# Mutating an antibody Fv against a membrane-anchored ubiquitin-fold protein

The starting design was an antibody Fv that sat against the strands and adjoining loops of its target, a membrane-anchored ubiquitin-fold protein from Pentapetalae. All structures, gains, losses and unchanged outcomes described here were computed, not measured.

Target: MSSLQDQFEIKFRLADGSDIGPASYSAATSVSTLKESIISQWPKDKENGPRTVKDVKLISAGQVLDNNRTVGECKSPLYDIPQAITTMHVVVQQPFAEKEKKTANDPKMNRCLCTIL

Starting design: VH: EVQLVQSGPELKKPGASVKVSCKASGYTSTDYLLNWVRQAPGQGLEWMGWIIGDFGFSTYADDFKGRFVFSLDTSVSTAYLQISSLKAEDTAVYYCERLGEPYNWGQGTLVTVSS VL: DIQVTQSPSSLSASVGDRVTITCITSTDVDYYVNWYQQKPGKVPKLLISGASSLAPGVPSRFSGSGSGTDFTLTISSLQPEDVATYYCLQLNVLSWTFGQGTKVEIK

Predicted complex (target, then binder):
């Protein structure tokens, strides 16, 4: 009888190259649960961490992982190798306030571009 | 059923700009990585980077940081590659590509830069 | 960036021959390697994902193997329609890399 792999080792690579984990997750764990785990484990010494699941995207093997999928459903390339560590990349949506501050110089630049061009 | 359709060929002079479009149709989810790949005449494939639709987040290969800008208009399911300050070495076919299910490549857009 | 080196850069073989192309990465990429086929004048086509998984519609004479840093694409019995350039792609991290390509021709 082949053993079904029920536990998967996953680490989360942040944009700055640091990692959360690795840690073990059951095959039934949802992607949204992984995102909640990332939020709860966000390093305290890093700013602008995600606040909700919708602020986080997970990328594995070139694909964005849907919230309603499970770990077991998302690890196709690694199913055949027990104990392999899966690296998932974390993309966090930028805070709204940073978008608004970008306009401090934009009105002068935009007005100049429109007038000259 | 599932298609990535790119804009037509472009002939440009050095110093100009170009904007290549890649329209997706037949997809049921907008939450994908859209990749851009360059192939200069007679050369191999070069990964340029990707963009995520929902966030508008992009990453670029080192050689494509600067003059190359990806963007996405989700209202018309169209991705764009803009190249500014065109150089002769930018002459290439530019492909958009989507990994996953369903998998697809655009047909390519030839950009020719000559004086 | 992770370096990806294919070998050979080109080869010429007879119909029916076994053809082997290798792809070596500068760091461990687990199983995150895809193989692509580009026939002359055509867009690239996915052959193998995740080092060894055959894409839908790809003939069974194609196979992939390897993990870590060393990967192999094998054509068990070369056919005339397999004349193409073959590329590996590492996609283990956010910054991906194509190999230089291997041109396959028939003698």
């Amino acid at each position: 009888m082949s053993s079904l792999q029920d536990q998967f080792e996953i680490k989360f690579r942040l944009a700055d190259g640091s990692d959360i984990g690795p840690a073990s997750y059951s095959a039934a764990t949802s992607v949204s649960t992984l995102k909640e785990s990332i939020i709860s484990q966000w390093p305290k010494d890093k700013e602008n961490g995600p606040r909700t699941v919708k602020d986080v995207k997970l990328i594995s093997a070139g694909q964005v992982l849907d919230n309603n999928r499970t770990v077991g459903e998302c690890k196709s390339p690694l199913y055949d190798i027990p104990q392999a560590i899966t690296t998932m990349h974390v993309v966090v949506q930028q805070p709204f306030a940073e978008k608004e501050k970008k306009t401090a110089n934009d009105p002068k630049m935009n007005r100049c571009l429109c007038t000259i061009l | 059923e599932v298609q990535l359709v790119q804009s037509g060929p472009e002939l440009k002079k050095p110093g100009a700009s170009v904007k290549v479009s890649c329209k997706a149709s037949g997809y049921t989810s907008t939450d994908y990585l859209l990749n851009w790949v360059r192939q200069a005449p007679g050369q191999g494939l070069e990964w340029m980077g990707w963009i995520i639709g929902d966030f508008g987040f992009s990453t670029y290969a080192d050689d494509f940081k600067g003059r190359f800008v990806f963007s996405l208009d989700t209202s018309v399911s169209t991705a764009y590659l803009q190249i500014s300050s065109l150089k002769a070495e930018d002459t290439a076919v530019y492909y958009c590509e989507r990994l996953g299910e369903p998998y697809n490549w655009g047909q390519g857009t030839l950009v020719t830069v000559s004086s | 960036d992770i370096q990806v080196t294919q070998s050979p850069s080109s080869l010429s073989a007879s119909v029916g021959d076994r053809v082997t192309i290798t792809c070596i990465t500068s760091t461990d990429v687990d199983y995150y390697v895809n193989w692509y086929q580009q026939k002359p004048g055509k867009v690239p086509k996915l052959l193998i994902s995740g080092a060894s998984s055959l894409a839908p519609g790809v003939p069974s004479r194609f196979s992939g193997s390897g993990s870590g840093t060393d990967f192999t694409l094998t054509i068990s019995s070369l056919q005339p329609e397999d004349v193409a350039t073959y590329y590996c792609l590492q996609l283990n991290v956010l910054s991906w890399t194509f190999g230089q390509g291997t041109k396959v021709e028939i003698k």

Numbering is sequential along each chain. HC and LC mark the binder's heavy and light chains; unmarked residues belong to the target.

HC Phe55 lay across Asp55, Val56, Lys57, Val91 and Gln93, while HC Asp31 and HC Asp54 formed salt bridges with Lys57. HC Leu33, HC Trp50 and HC Ile52 gathered around Ile59. The light chain's CDR-L3 loop met Ala61, Gly62 and His89, and LC Tyr31 reached Leu78 and Ile81.

## Mutant 1

With HC I52T, F55H and G100T, predicted binding was far weaker. No reliable pose emerged. The more polar replacements may have undermined packing around Lys57, Ile59 and Val91.

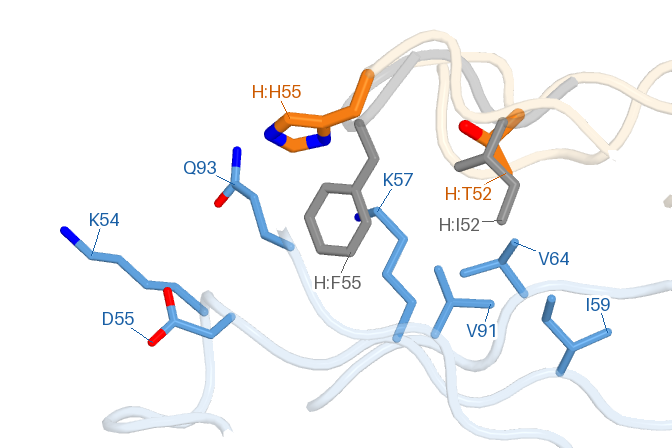
HC F55H and I52T overlaid on the earlier pose near Lys57, Ile59 and Val91, with old side chains gray, new ones orange and target residues blue. Here and below, any dashes link polar atoms that lie close in one sampled model; the text counts only contacts that most of the models share.

## Mutant 2

HC L33F and F55K were predicted to be severely damaging. Again the binder could not be placed with confidence. Putting a positive charge where an aromatic ring had met Lys57 was one plausible cause.

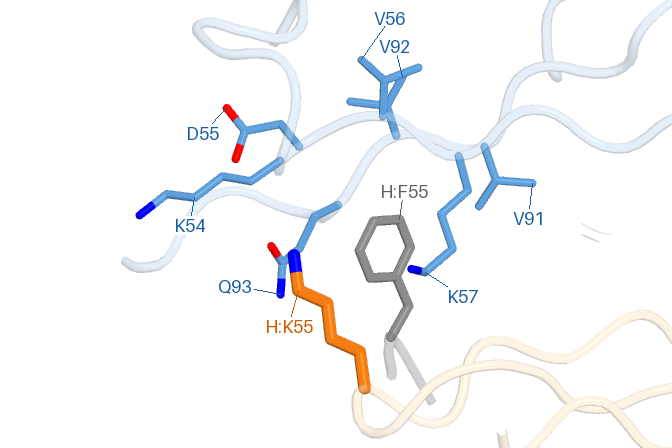
HC F55K overlaid on the earlier pose beside Asp55, Lys57 and Val91.

## Mutant 3

HC F55W with LC N92F and V93T was predicted to boost binding. The larger tryptophan kept the old ring's contacts and added Val92. LC Phe92 packed against Thr87 and made a backbone hydrogen bond to His89, which the asparagine had only grazed. The added aromatic surface probably outweighed looser contact at LC position 93. All three mutations were carried forward.

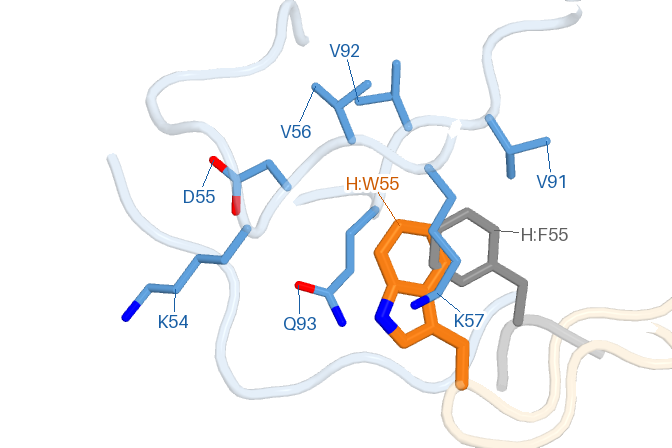
HC F55W among Lys57, Val91, Val92 and Gln93.

## Mutant 4

The mutant carrying LC D30L and F92L was predicted to bind worse than the best design so far. The pose shifted, and LC Leu92 lost the Thr87 packing and His89 hydrogen bond. LC Leu30 only brushed Leu78 and Ile85, apparently offering little compensation.

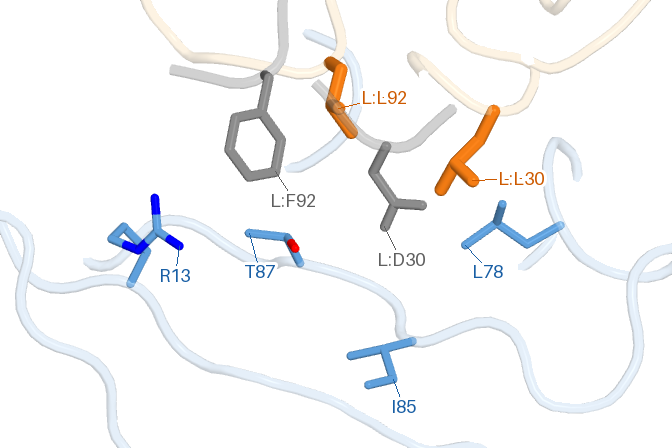
LC F92L and D30L with Arg13, Leu78, Ile85 and Thr87.

## Mutant 5

HC L33Y with LC Y31R and Y32Q was inferior by the score. LC Gln32 hydrogen-bonded to the backbones of Ala61 and Thr87, but the light-chain tyrosines' packing against Ile81 and Thr87 disappeared, and HC position 33 lost Gly62. Polar contacts seemingly could not replace that packing.

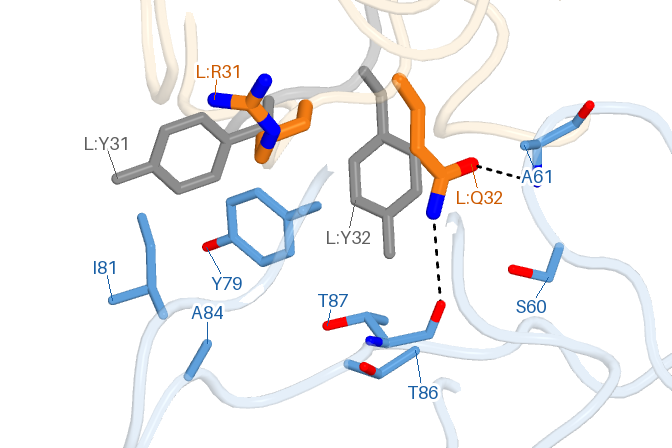
LC Y32Q and Y31R near Ala61, Tyr79, Ile81 and Thr87.

## Mutant 6

HC E101T with LC F92R and W96S was predicted to be tolerated, leaving binding about the same. LC Arg92 kept the His89 hydrogen bond and lay against Gly17 and Arg13, despite the latter's like charge. LC Trp96 and HC Leu33 contacts were lost, perhaps offset by new Val91 packing and a salt bridge from LC Asp30 to Lys11. The mutations were not retained.

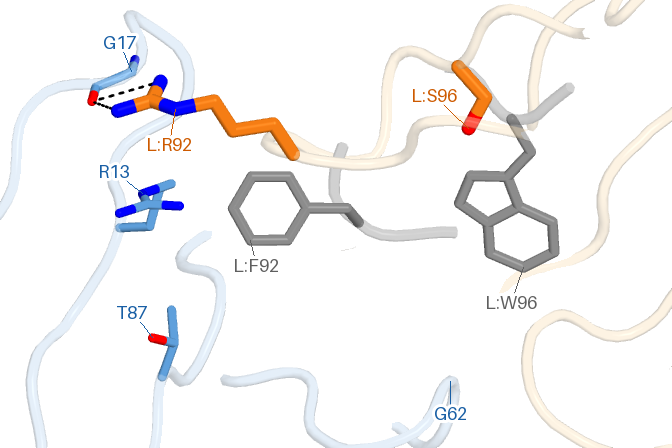
LC F92R and W96S with Arg13, Gly17, Gly62 and Thr87.

## Mutant 7

HC L33F and L99R were predicted to diminish binding. HC Phe33 kept leucine's partners, Ile59, Gly62 and Val64, and HC position 99 stayed in marginal contact. The contacts did not explain the decline.

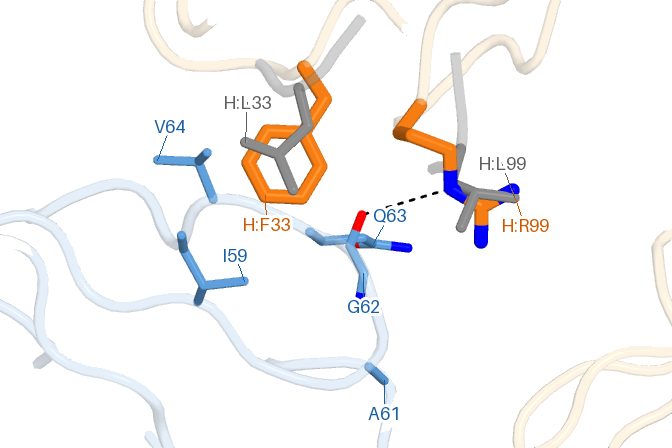
HC L33F and L99R beside Ile59, Gly62 and Val64.

## Mutant 8

Predicted binding was stronger with HC D31G and LC D30E. The glycine gave up a Lys57 salt bridge and Val64 packing but removed a negative charge near Asp66. In a shifted pose, LC Glu30 formed a salt bridge with Lys11 and a hydrogen bond to Thr87, whereas aspartate had merely skimmed Ile85. Longer reach, reduced repulsion or both may have helped. Both mutations were kept.

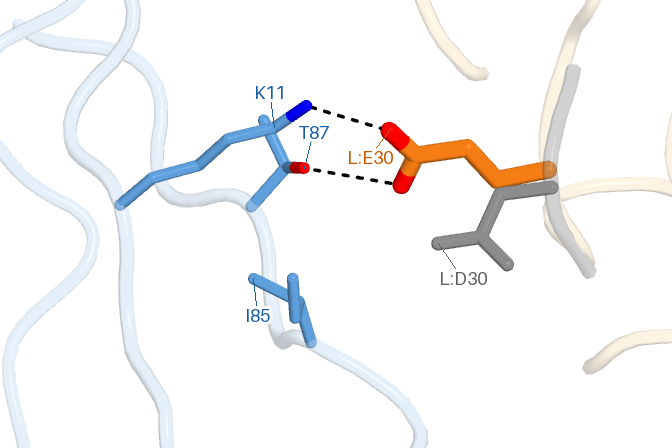
LC D30E with Lys11, Ile85 and Thr87.

## Mutant 9

HC G56A with LC S49A and F92Y was predicted to be damaging. LC Tyr92 preserved phenylalanine's contacts and added hydrogen bonds to Lys11 and Arg13. Meanwhile, LC Ala49 settled against Leu78 and Tyr79, and LC Tyr31 and LC Tyr32 lost Leu78. These exchanges gave no clear cause, but extra hydrogen bonds evidently did not guarantee improvement.

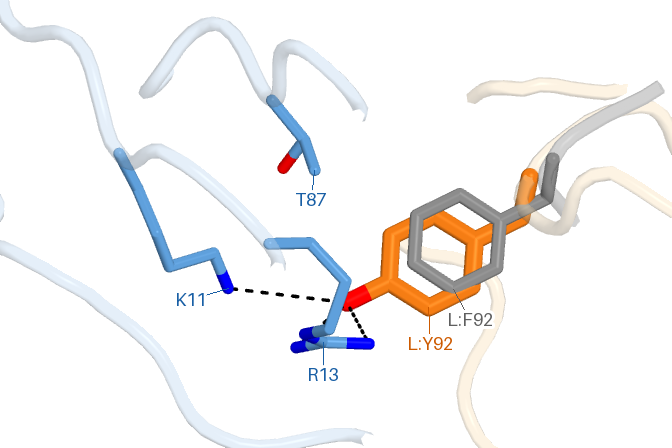
LC F92Y beside Lys11, Arg13 and Thr87.

## Mutant 10

Together, HC F57K, HC E101I and LC L91D were predicted to be advantageous. HC Lys57 kept the Val91 contact but lost Cys112, and LC Asp91 left Ala61. HC Ile101 packed against Leu78, a plausible hydrophobic gain over a glutamate that had hardly met the target. As the pose shifted, LC Glu30 gained a salt bridge with Arg13, although it also neared Asp19. HC Ile52 reached Val91, and HC Leu33 lost its packing. This mutant became the best design so far.

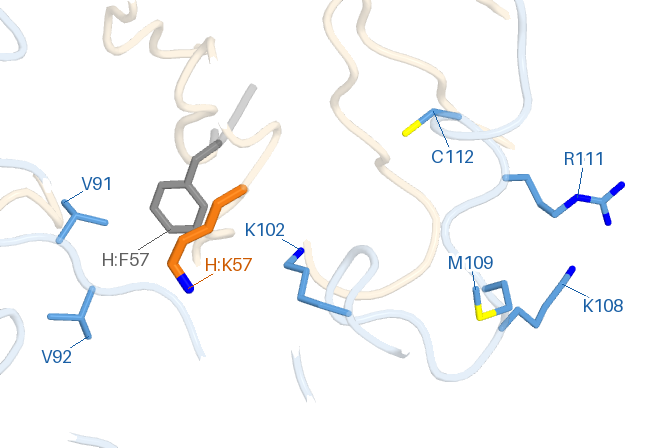
HC F57K near Val91, Val92 and Cys112.

## Mutant 11

HC S58T with LC F92I and L94T made predicted binding much weaker. LC Ile92 kept the His89 hydrogen bond but lost Arg13 and Gly17. That loss was the likeliest cause, since LC Thr94 still met His89 and HC position 58 remained outside the interface.

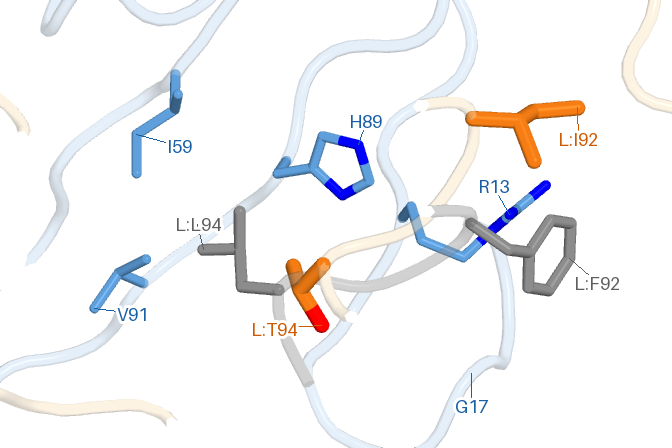
LC F92I and L94T with Arg13, Gly17 and His89.

## Mutant 12

With HC I52L and LC F92M, the design was predicted to bind worse. HC Leu52 retained Lys57 and Val91. LC Met92 held Arg13 but lost Gly17 and the His89 hydrogen bond, suggesting that methionine supported the loop less well than phenylalanine.

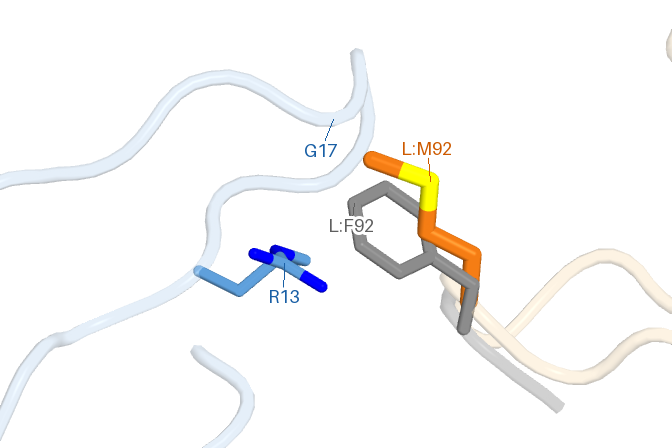
LC F92M beside Arg13 and Gly17.

## Mutant 13

HC Y32F with LC G50Q and L94S was far inferior by the score. LC Gln50 gained packing against Tyr79 and Ile81, but LC Ser94 no longer covered His89, and LC Phe92 slipped off Gly17. Serine may have been too small, or glutamine's bulk may have displaced the binder.

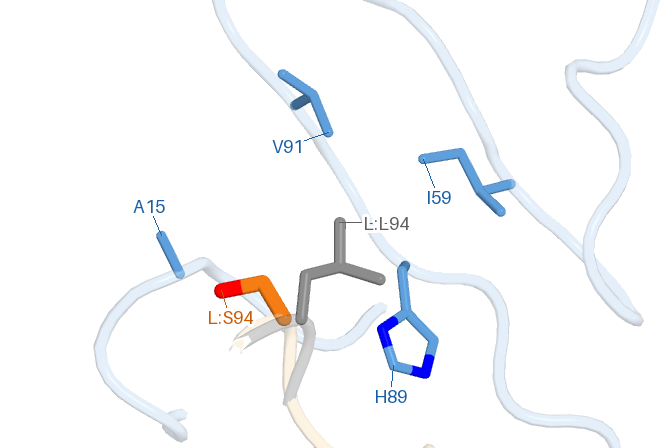
LC L94S with Ala15, Ile59, His89 and Val91.

## Mutant 14

HC W55D and S58E with LC L94T were predicted to diminish binding sharply. HC Asp55 formed a salt bridge with Lys57 but forfeited tryptophan's broad packing and its hydrogen bond to Gln93. HC Ile52 also lost Val91, and HC Ile101 lost Leu78. A charge pair appeared to be a poor substitute for the large ring.

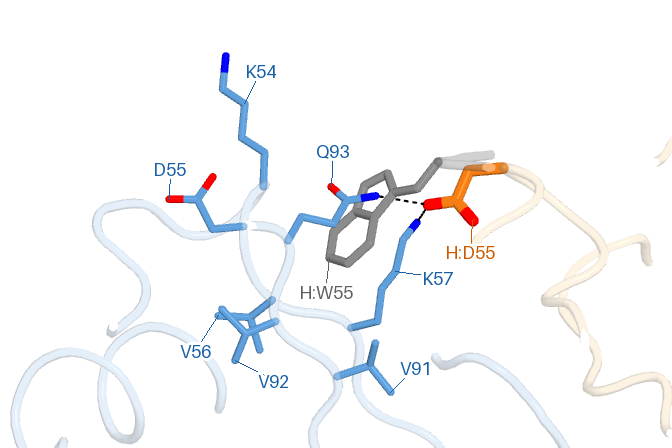
HC W55D among Lys57, Val91, Val92 and Gln93.

## Mutant 15

Predicted binding was far weaker after HC G31L, HC I101Q and LC T93D. HC Leu31 found no stable partner, HC Gln101 lost the Leu78 packing, and LC Asp93 kept only a faint His89 contact where threonine had also grazed the Arg13 region. Losing the hydrophobic contact may have contributed.

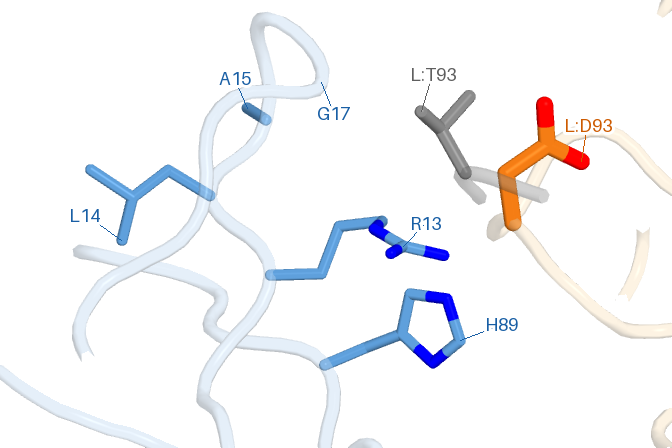
LC T93D near Arg13, Ala15, Gly17 and His89.

## Mutant 16

HC I52N and I101E with LC F92V were predicted to be highly damaging. HC Asn52 lost Val91, and LC Val92 kept only a backbone hydrogen bond to Arg13. HC Glu101 exchanged Leu78 for a salt bridge with Arg69, close to the like-charged Asp66. Thinner packing at all three sites probably outweighed the new bridge.

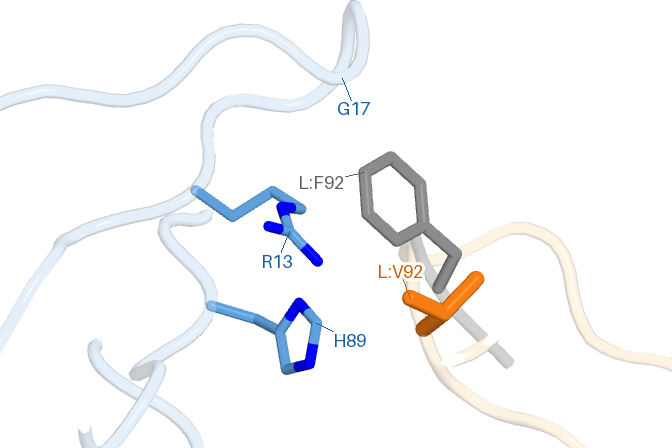
LC F92V with Arg13, Gly17 and His89.

## The final design and what the target wants

Mutant 10 was the overall best, with a confidently modelled interface and far stronger predicted binding than the start. It carried HC D31G, F55W, F57K and E101I, and LC D30E, L91D, N92F and V93T.

Final design: VH: EVQLVQSGPELKKPGASVKVSCKASGYTSTGYLLNWVRQAPGQGLEWMGWIIGDWGKSTYADDFKGRFVFSLDTSVSTAYLQISSLKAEDTAVYYCERLGIPYNWGQGTLVTVSS VL: DIQVTQSPSSLSASVGDRVTITCITSTDVEYYVNWYQQKPGKVPKLLISGASSLAPGVPSRFSGSGSGTDFTLTISSLQPEDVATYYCLQDFTLSWTFGQGTKVEIK

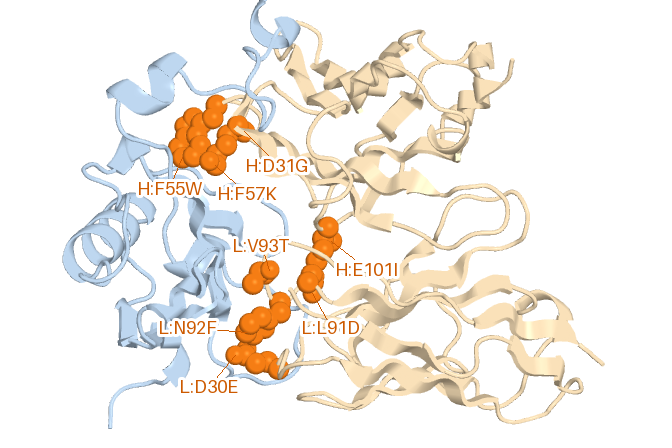
The final complex, with the target pale blue, the binder pale orange and side chains that differ from the start as orange spheres.

Because mutations always came in groups, preferences at single positions are inferences. The predictions favor two aromatic anchors: tryptophan at HC position 55, spanning Lys57 and Val91 to Gln93, and phenylalanine at LC position 92, against Arg13 and Gly17 with its backbone bonded to His89. Around them, they favor hydrophobic packing from HC Ile52 on Val91, HC Ile101 on Leu78 and LC Leu94 on His89. Acidic side chains complete the modelled interface, with LC Glu30 facing Lys11 and Arg13, and the unvaried HC Asp54 facing Lys57.

The predictions disfavor smaller polar or charged residues at HC position 55, and aliphatic residues or methionine at LC position 92. At the latter, even tyrosine accompanied a decline, and arginine was the only replacement for phenylalanine in a tolerated mutant. They also argue against shrinking LC Leu94 or surrendering an anchor's broad packing for an isolated salt bridge.